Design review of a minibinder against a DUF2007 domain-containing protein

The target is a DUF2007 domain-containing protein from Gammaproteobacteria, possibly a single domain of the full protein. Its site lies mainly on two helical stretches, where nonpolar side chains form a patch bordered by polar and charged ones.

Target sequence: MALITIAKLHDMTLAQLVRMKFEIEDIPVHLGSEGFASLLGAETGFSALRIQVPEAFEARARAVFDELMAQIDSA

The binder has 82 residues and meets this site with its first two helices.

Starting sequence: NEKIKRIKRKLRILASILKDIIEIKDPAKKKRLLKRAADILIQFIKELDEIEEEGEEDEEEIEEIKKILLDIIDIVLKIKKA

A model of the two together, with the target as the first chain:
Amino acid sequence: MALITIAKLHDMTLAQLVRMKFEIEDIPVHLGSEGFASLLGAETGFSALRIQVPEAFEARARAVFDELMAQIDSA
Amino acid sequence: NEKIKRIKRKLRILASILKDIIEIKDPAKKKRLLKRAADILIQFIKELDEIEEEGEEDEEEIEEIKKILLDIIDIVLKIKKA
């Protein structure tokens, strides 16, 4: 079963929060990072983390992610 | 301040996650997730310290958020021990 990327995040602590939520929901998750980009340390100054899940979990993972992000955007 | 708004946003997410963690029945899973929550709360304090070192005008707001974070950490540690 192939891993797919459902989101890219540039905030380490936010990515960890998403991972925690996925663990609560029993969704297997992998935080993929770009090791070479990290080693290069270019002007990106980045912590780009890919939220990756097995293909079978794509629909549920996207729903949980979107719900989580929407919760905090209300005024 | 945009950086402070991002921390407040992440804190709201963590608060939602903590409510979920309270309902977990598996003690090992609950304890593991509470440790992660505590680690993230400590990272939020570090992020606030970095903003404060940059000479931001919002020192009073930063201090208020730090007090809230420390209170949450105390609660998390009490739940973890129970």

All structures here, and the effect of every sequence change, come from computational prediction rather than measurement. Each mutant is made from, and compared with, the best design so far, called the incumbent.

R32N, in helix 2, is predicted to be neutral, so the starting design stays. Binder Arg32 forms a salt bridge with target Glu23, which the shorter, uncharged asparagine only grazes. That bridge appears dispensable.

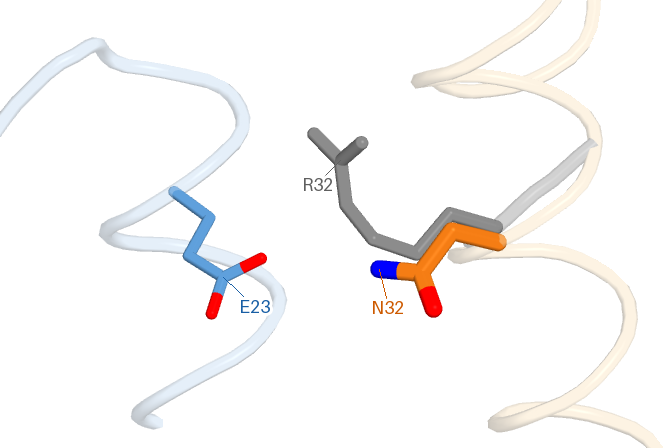
R32N beside target Glu23, with the old side chain in gray, the new one in orange and the target in blue. Each close-up shows one of several predicted models, with close polar atoms joined by dashes; a bond that most other predictions lack is treated as absent in the text.

R9K+I24V is predicted to be tolerated, without displacing the incumbent. Lysine at position 9 of helix 1 rests against target Ile72 as arginine does. In the binder's loop, valine gives up only a marginal contact with target Ile24, so little changes at either position.

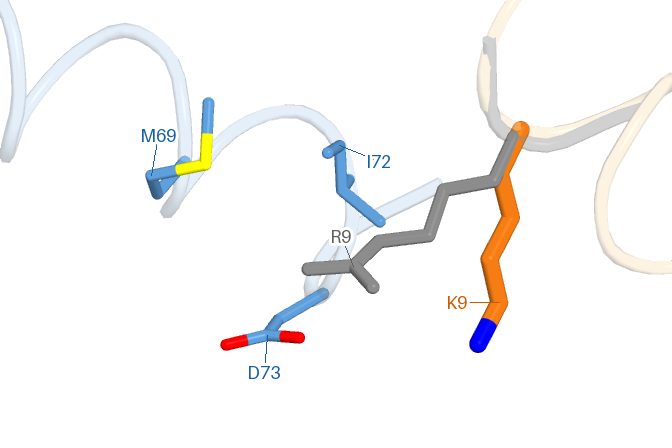
R9K with target Met69, Ile72 and Asp73.

I17L, in helix 1, is predicted to strengthen binding, and this mutant becomes the incumbent. The isoleucine lies against target Leu17, Met20 and Lys21, whereas the leucine meets target Lys21 and Ile24. Nearby, binder Ile13, Leu14 and Ile21 gain contacts with target Gln71, Met20 and Ile24, respectively, although binder Asp20 loses its salt bridge to target Lys21. Moving the side chain's branch point outward probably lets the helix settle better on the nonpolar patch.

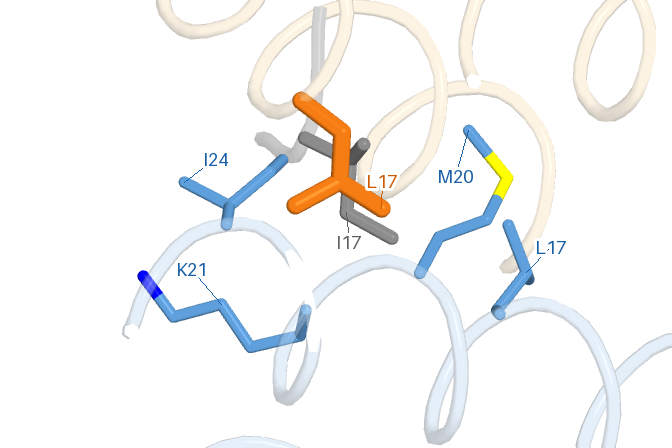
I17L among target Leu17, Met20, Lys21 and Ile24.

For R6N+R36L the prediction is neutral, and neither replacement is kept. In helix 1, Asn6 trades a salt bridge with target Asp11 for a hydrogen bond. In helix 2, Leu36 still touches target Arg19 and Met20 but loses the bridge to Glu23. It also removes a positive charge near target Arg19, which may offset that loss.

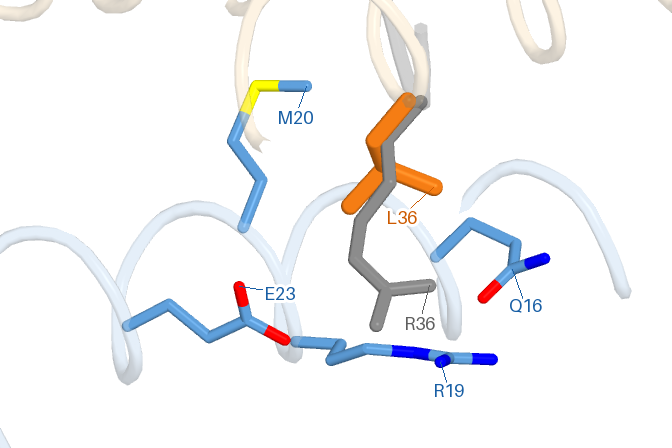
R36L with target Gln16, Arg19, Met20 and Glu23.

L17R+R32A is predicted to be severely damaging and is dropped. Binder Leu17 sits against target Lys21 and Ile24, but arginine finds no lasting partner, and the binder adopts a different pose. Ala32 loses only a faint contact with target Glu23. Given the earlier tolerance at position 32, the likelier cause is a long, charged side chain in the nonpolar center of the interface.

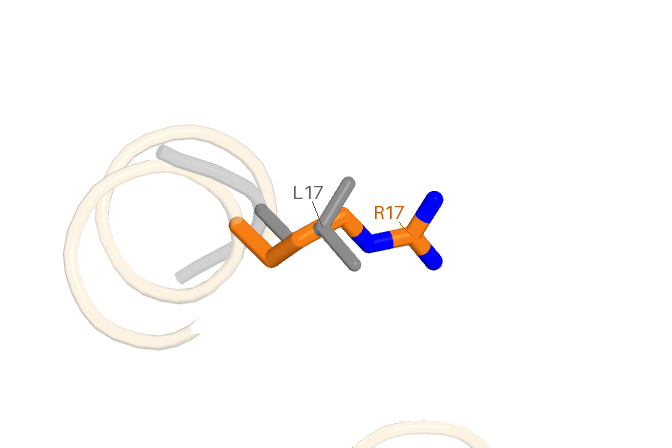
L17R, with the old binder laid onto the new pose.

A37E, in helix 2, is predicted to weaken binding, so alanine stays. Ala37 hardly reaches target Met20, while glutamate presses against it, and binder Lys10 loses some contact with target Asp11. A carboxylate beside methionine probably sheds water without gaining a compensating partner.

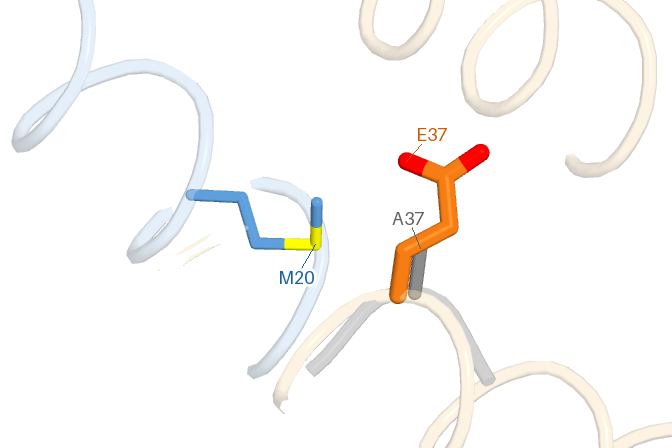
A37E beside target Met20.

A28K+R36A is predicted to leave binding about the same and is not adopted. Position 28 of helix 2 makes no persistent target contact with either side chain. Ala36 keeps target Met20 but gives up Arg19 and Glu23, again suggesting that arginine's attraction and repulsion here roughly cancel.

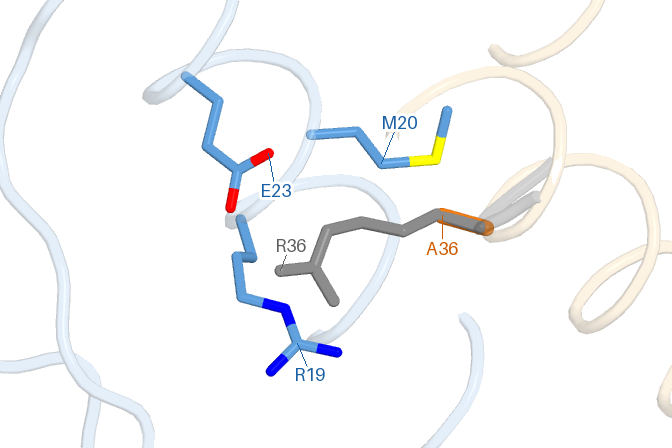
R36A with target Arg19, Met20 and Glu23.

R9I+A37W is predicted to be deleterious and is set aside. Ile9 touches target Ile72 and Ala75 but cannot make arginine's hydrogen bond to the Ile72 backbone. Tryptophan leans on target Met20 where alanine scarcely reaches, while binder Leu14 and Leu33 both lose that methionine. Together with A37E, this suggests that position 37 should stay small, though the two replacements are not separated here.

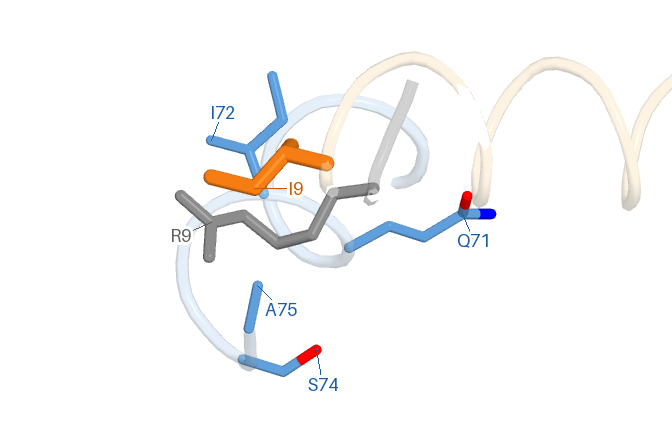
R9I with target Gln71, Ile72, Ser74 and Ala75.

With I21V+E47T, binding is predicted to weaken, and the incumbent stands. Val21 in helix 1 preserves isoleucine's contact with target Ile24. Thr47 in helix 2 loses glutamate's hydrogen bond to target Thr13, and binder Lys10 loses packing against target Asp11 and Leu14. The hydrogen bond may be worth more than relief from the like charge of Asp11, but the smaller valine could also contribute.

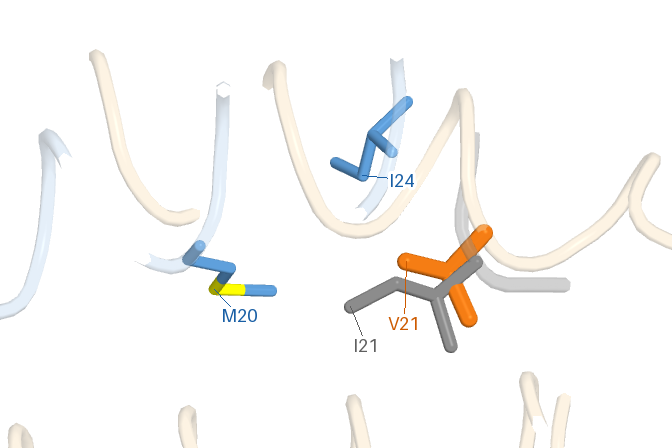
I21V with target Met20 and Ile24.

R9L+I40L is predicted to be tolerated but is not carried forward. Leu9 loses the backbone hydrogen bond to target Ile72 and only brushes that residue. In helix 2, Leu40 keeps target Gln16 and Leu17 while exchanging Met20 for Thr13. Both positions seem to allow some variation in shape.

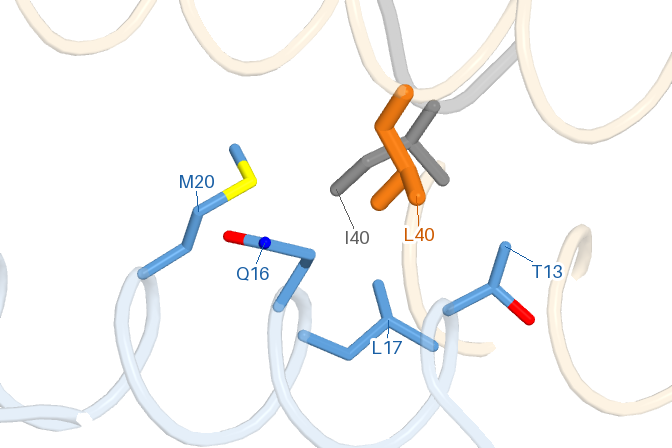
I40L with target Thr13, Gln16, Leu17 and Met20.

K10R+I13Q, both in helix 1, is predicted to be damaging and is rejected. Arg10 retains the salt bridge to target Asp11 but lacks lysine's hydrogen bond to target Thr13 and contact with target Leu14. Gln13 hydrogen-bonds to target Gln71 but loses isoleucine's contact with target Leu17. Either a poorer fit of arginine or a polar amide beside target Leu68 and Ile72 could be responsible.

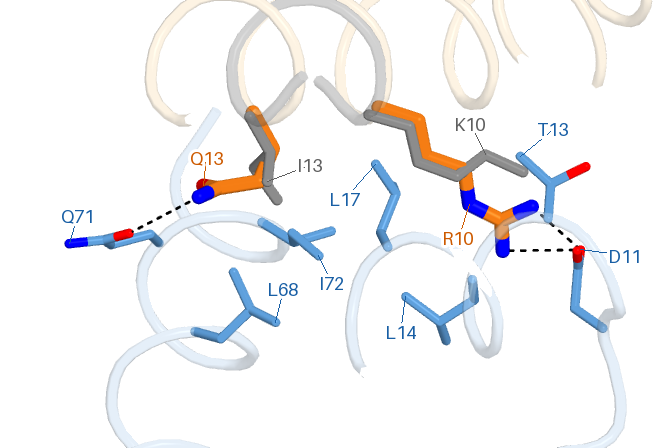
K10R+I13Q with target Asp11, Thr13, Leu14, Leu17, Leu68, Gln71 and Ile72.

K10A+L14V is predicted to weaken binding greatly and is discarded. Alanine removes lysine's salt bridge to target Asp11, its hydrogen bond to Thr13 and its packing against the target's Leu14 and Leu17. Binder Val14 still reaches target Leu17 but no longer Met20. Shortening both side chains plausibly strips helix 1 of polar anchoring and nonpolar coverage together.

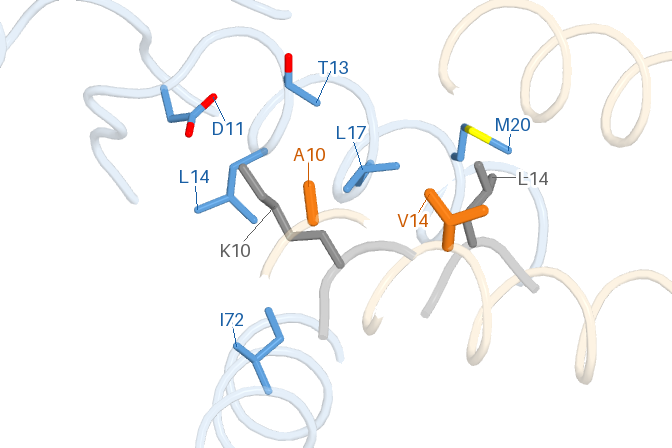
K10A+L14V with target Asp11, Thr13, Leu14, Leu17, Met20 and Ile72.

R6Y+I40T is predicted to be advantageous and becomes the incumbent. Tyr6 exchanges the salt bridge with target Asp11 for light contacts with target Asp11, Leu14 and Ile72. Thr40 keeps target Gln16 but withdraws from target Leu17 and Met20, both of which the binder's own Leu17 now touches. A smaller residue on helix 2 may give helix 1 more room, but the contacts do not clearly explain the gain, and neither replacement can be credited alone.

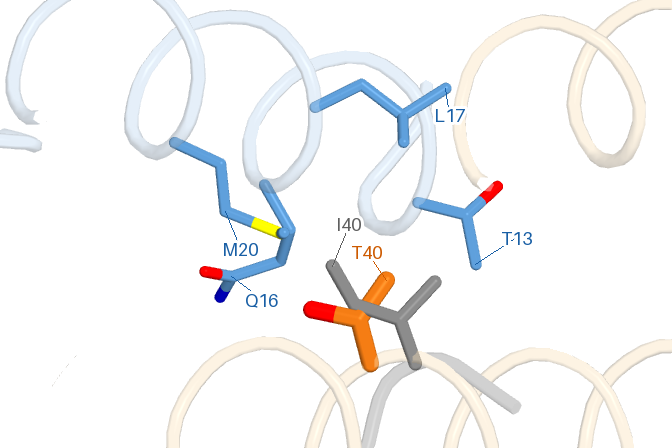
I40T with target Thr13, Gln16, Leu17 and Met20.

The predicted effect of R12Q+Q43L is neutral, leaving the incumbent in place. Position 12 of helix 1 skims target Ala75 with either side chain. Position 43 of helix 2 touches target Met12 as glutamine or leucine, so extra hydrophobicity there brings no evident reward.

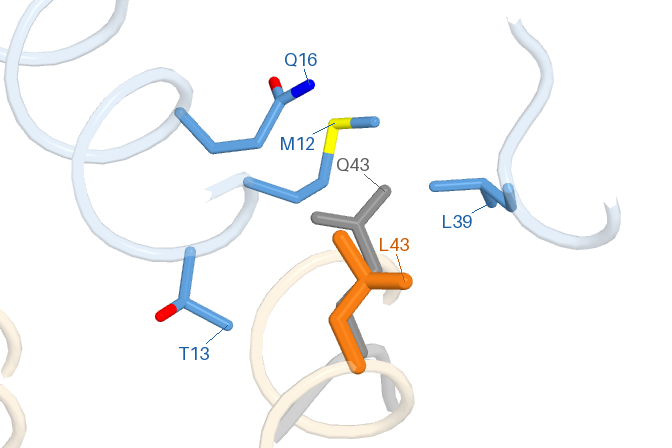
Q43L with target Met12, Thr13, Gln16 and Leu39.

I42G+E56P is predicted to be tolerated, and the incumbent is unchanged. Neither position 42 in helix 2 nor position 56 in a loop engages the target, before or after. Glycine usually destabilizes helices, however, and an unaffected interface says little about folding.

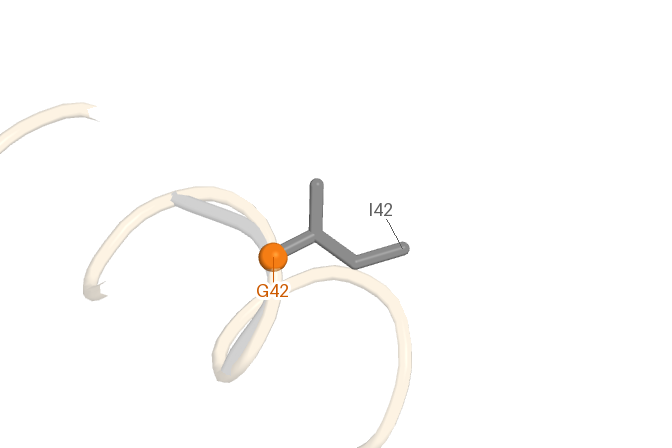
Close-up of I42G in the binder.

I13V+E53R is predicted to be beneficial, and both replacements are kept. Val13 holds target Gln71 and Ile72 but lets go of target Leu17, while binder Arg9 and Arg12 gain packing against target Ile72 and Ala75, respectively. Position 53 of helix 2 stays clear of the target. The smaller valine may let helix 1 approach the target's C-terminal end, though an indirect effect of the charge reversal cannot be excluded.

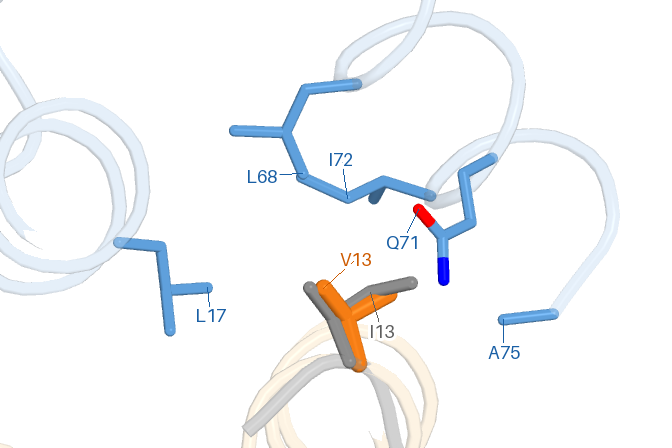
I13V with target Leu17, Leu68, Gln71, Ile72 and Ala75.

E2P+F44I is predicted to be strongly deleterious and is not retained. Position 2, at the start of helix 1, is off the interface in both forms, and Ile44 in helix 2 touches target Thr13 as phenylalanine does. Elsewhere, binder Lys10, Arg12 and Val13 lose contacts with target Leu14, Ala75 and Gln71, respectively. Losing the aromatic ring or adding proline may shift helix 1, but the local contacts do not explain so large an effect.

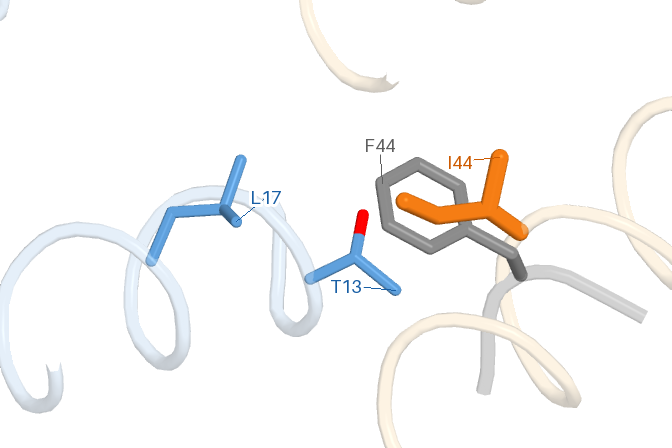
F44I with target Thr13 and Leu17.

The best design overall is R6Y+I13V+I17L+I40T+E53R. It is predicted to bind far better than the starting design, and its interface is modelled with confidence.

Final sequence: NEKIKYIKRKLRVLASLLKDIIEIKDPAKKKRLLKRAADTLIQFIKELDEIEREGEEDEEEIEEIKKILLDIIDIVLKIKKA

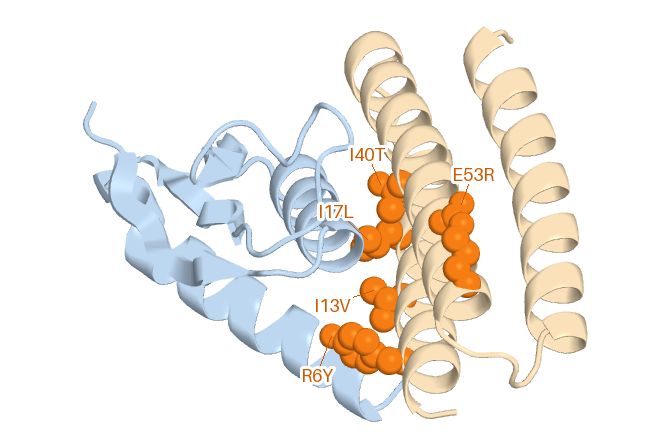
The final complex, with the target in pale blue, the binder in pale orange and the side chains that differ from the start as orange spheres.

The predictions favor a binder that covers target Leu17, Met20 and Ile24 with aliphatic side chains, here binder Leu14, Leu17, Ile21 and Leu33. Leucine at position 17 is the only gain traced to a single replacement. Around target Asp11 and Thr13, they favor keeping binder Lys10 for its salt bridge and hydrogen bond, Phe44 for its aromatic bulk and Glu47 for its hydrogen bond. Toward target Ile72 they favor binder Tyr6 and a compact, nonpolar Val13, and opposite target Gln16 a small Thr40. These latter preferences all rest on paired replacements.

Binder positions 12, 32, 36 and 43 look permissive, and the individual salt bridges to target Glu23 appear optional. The predictions argue against a positive charge at position 17, a bulky or charged residue at 37, shortening 10 and 14 together, and pairing arginine at 10 with a polar residue at 13.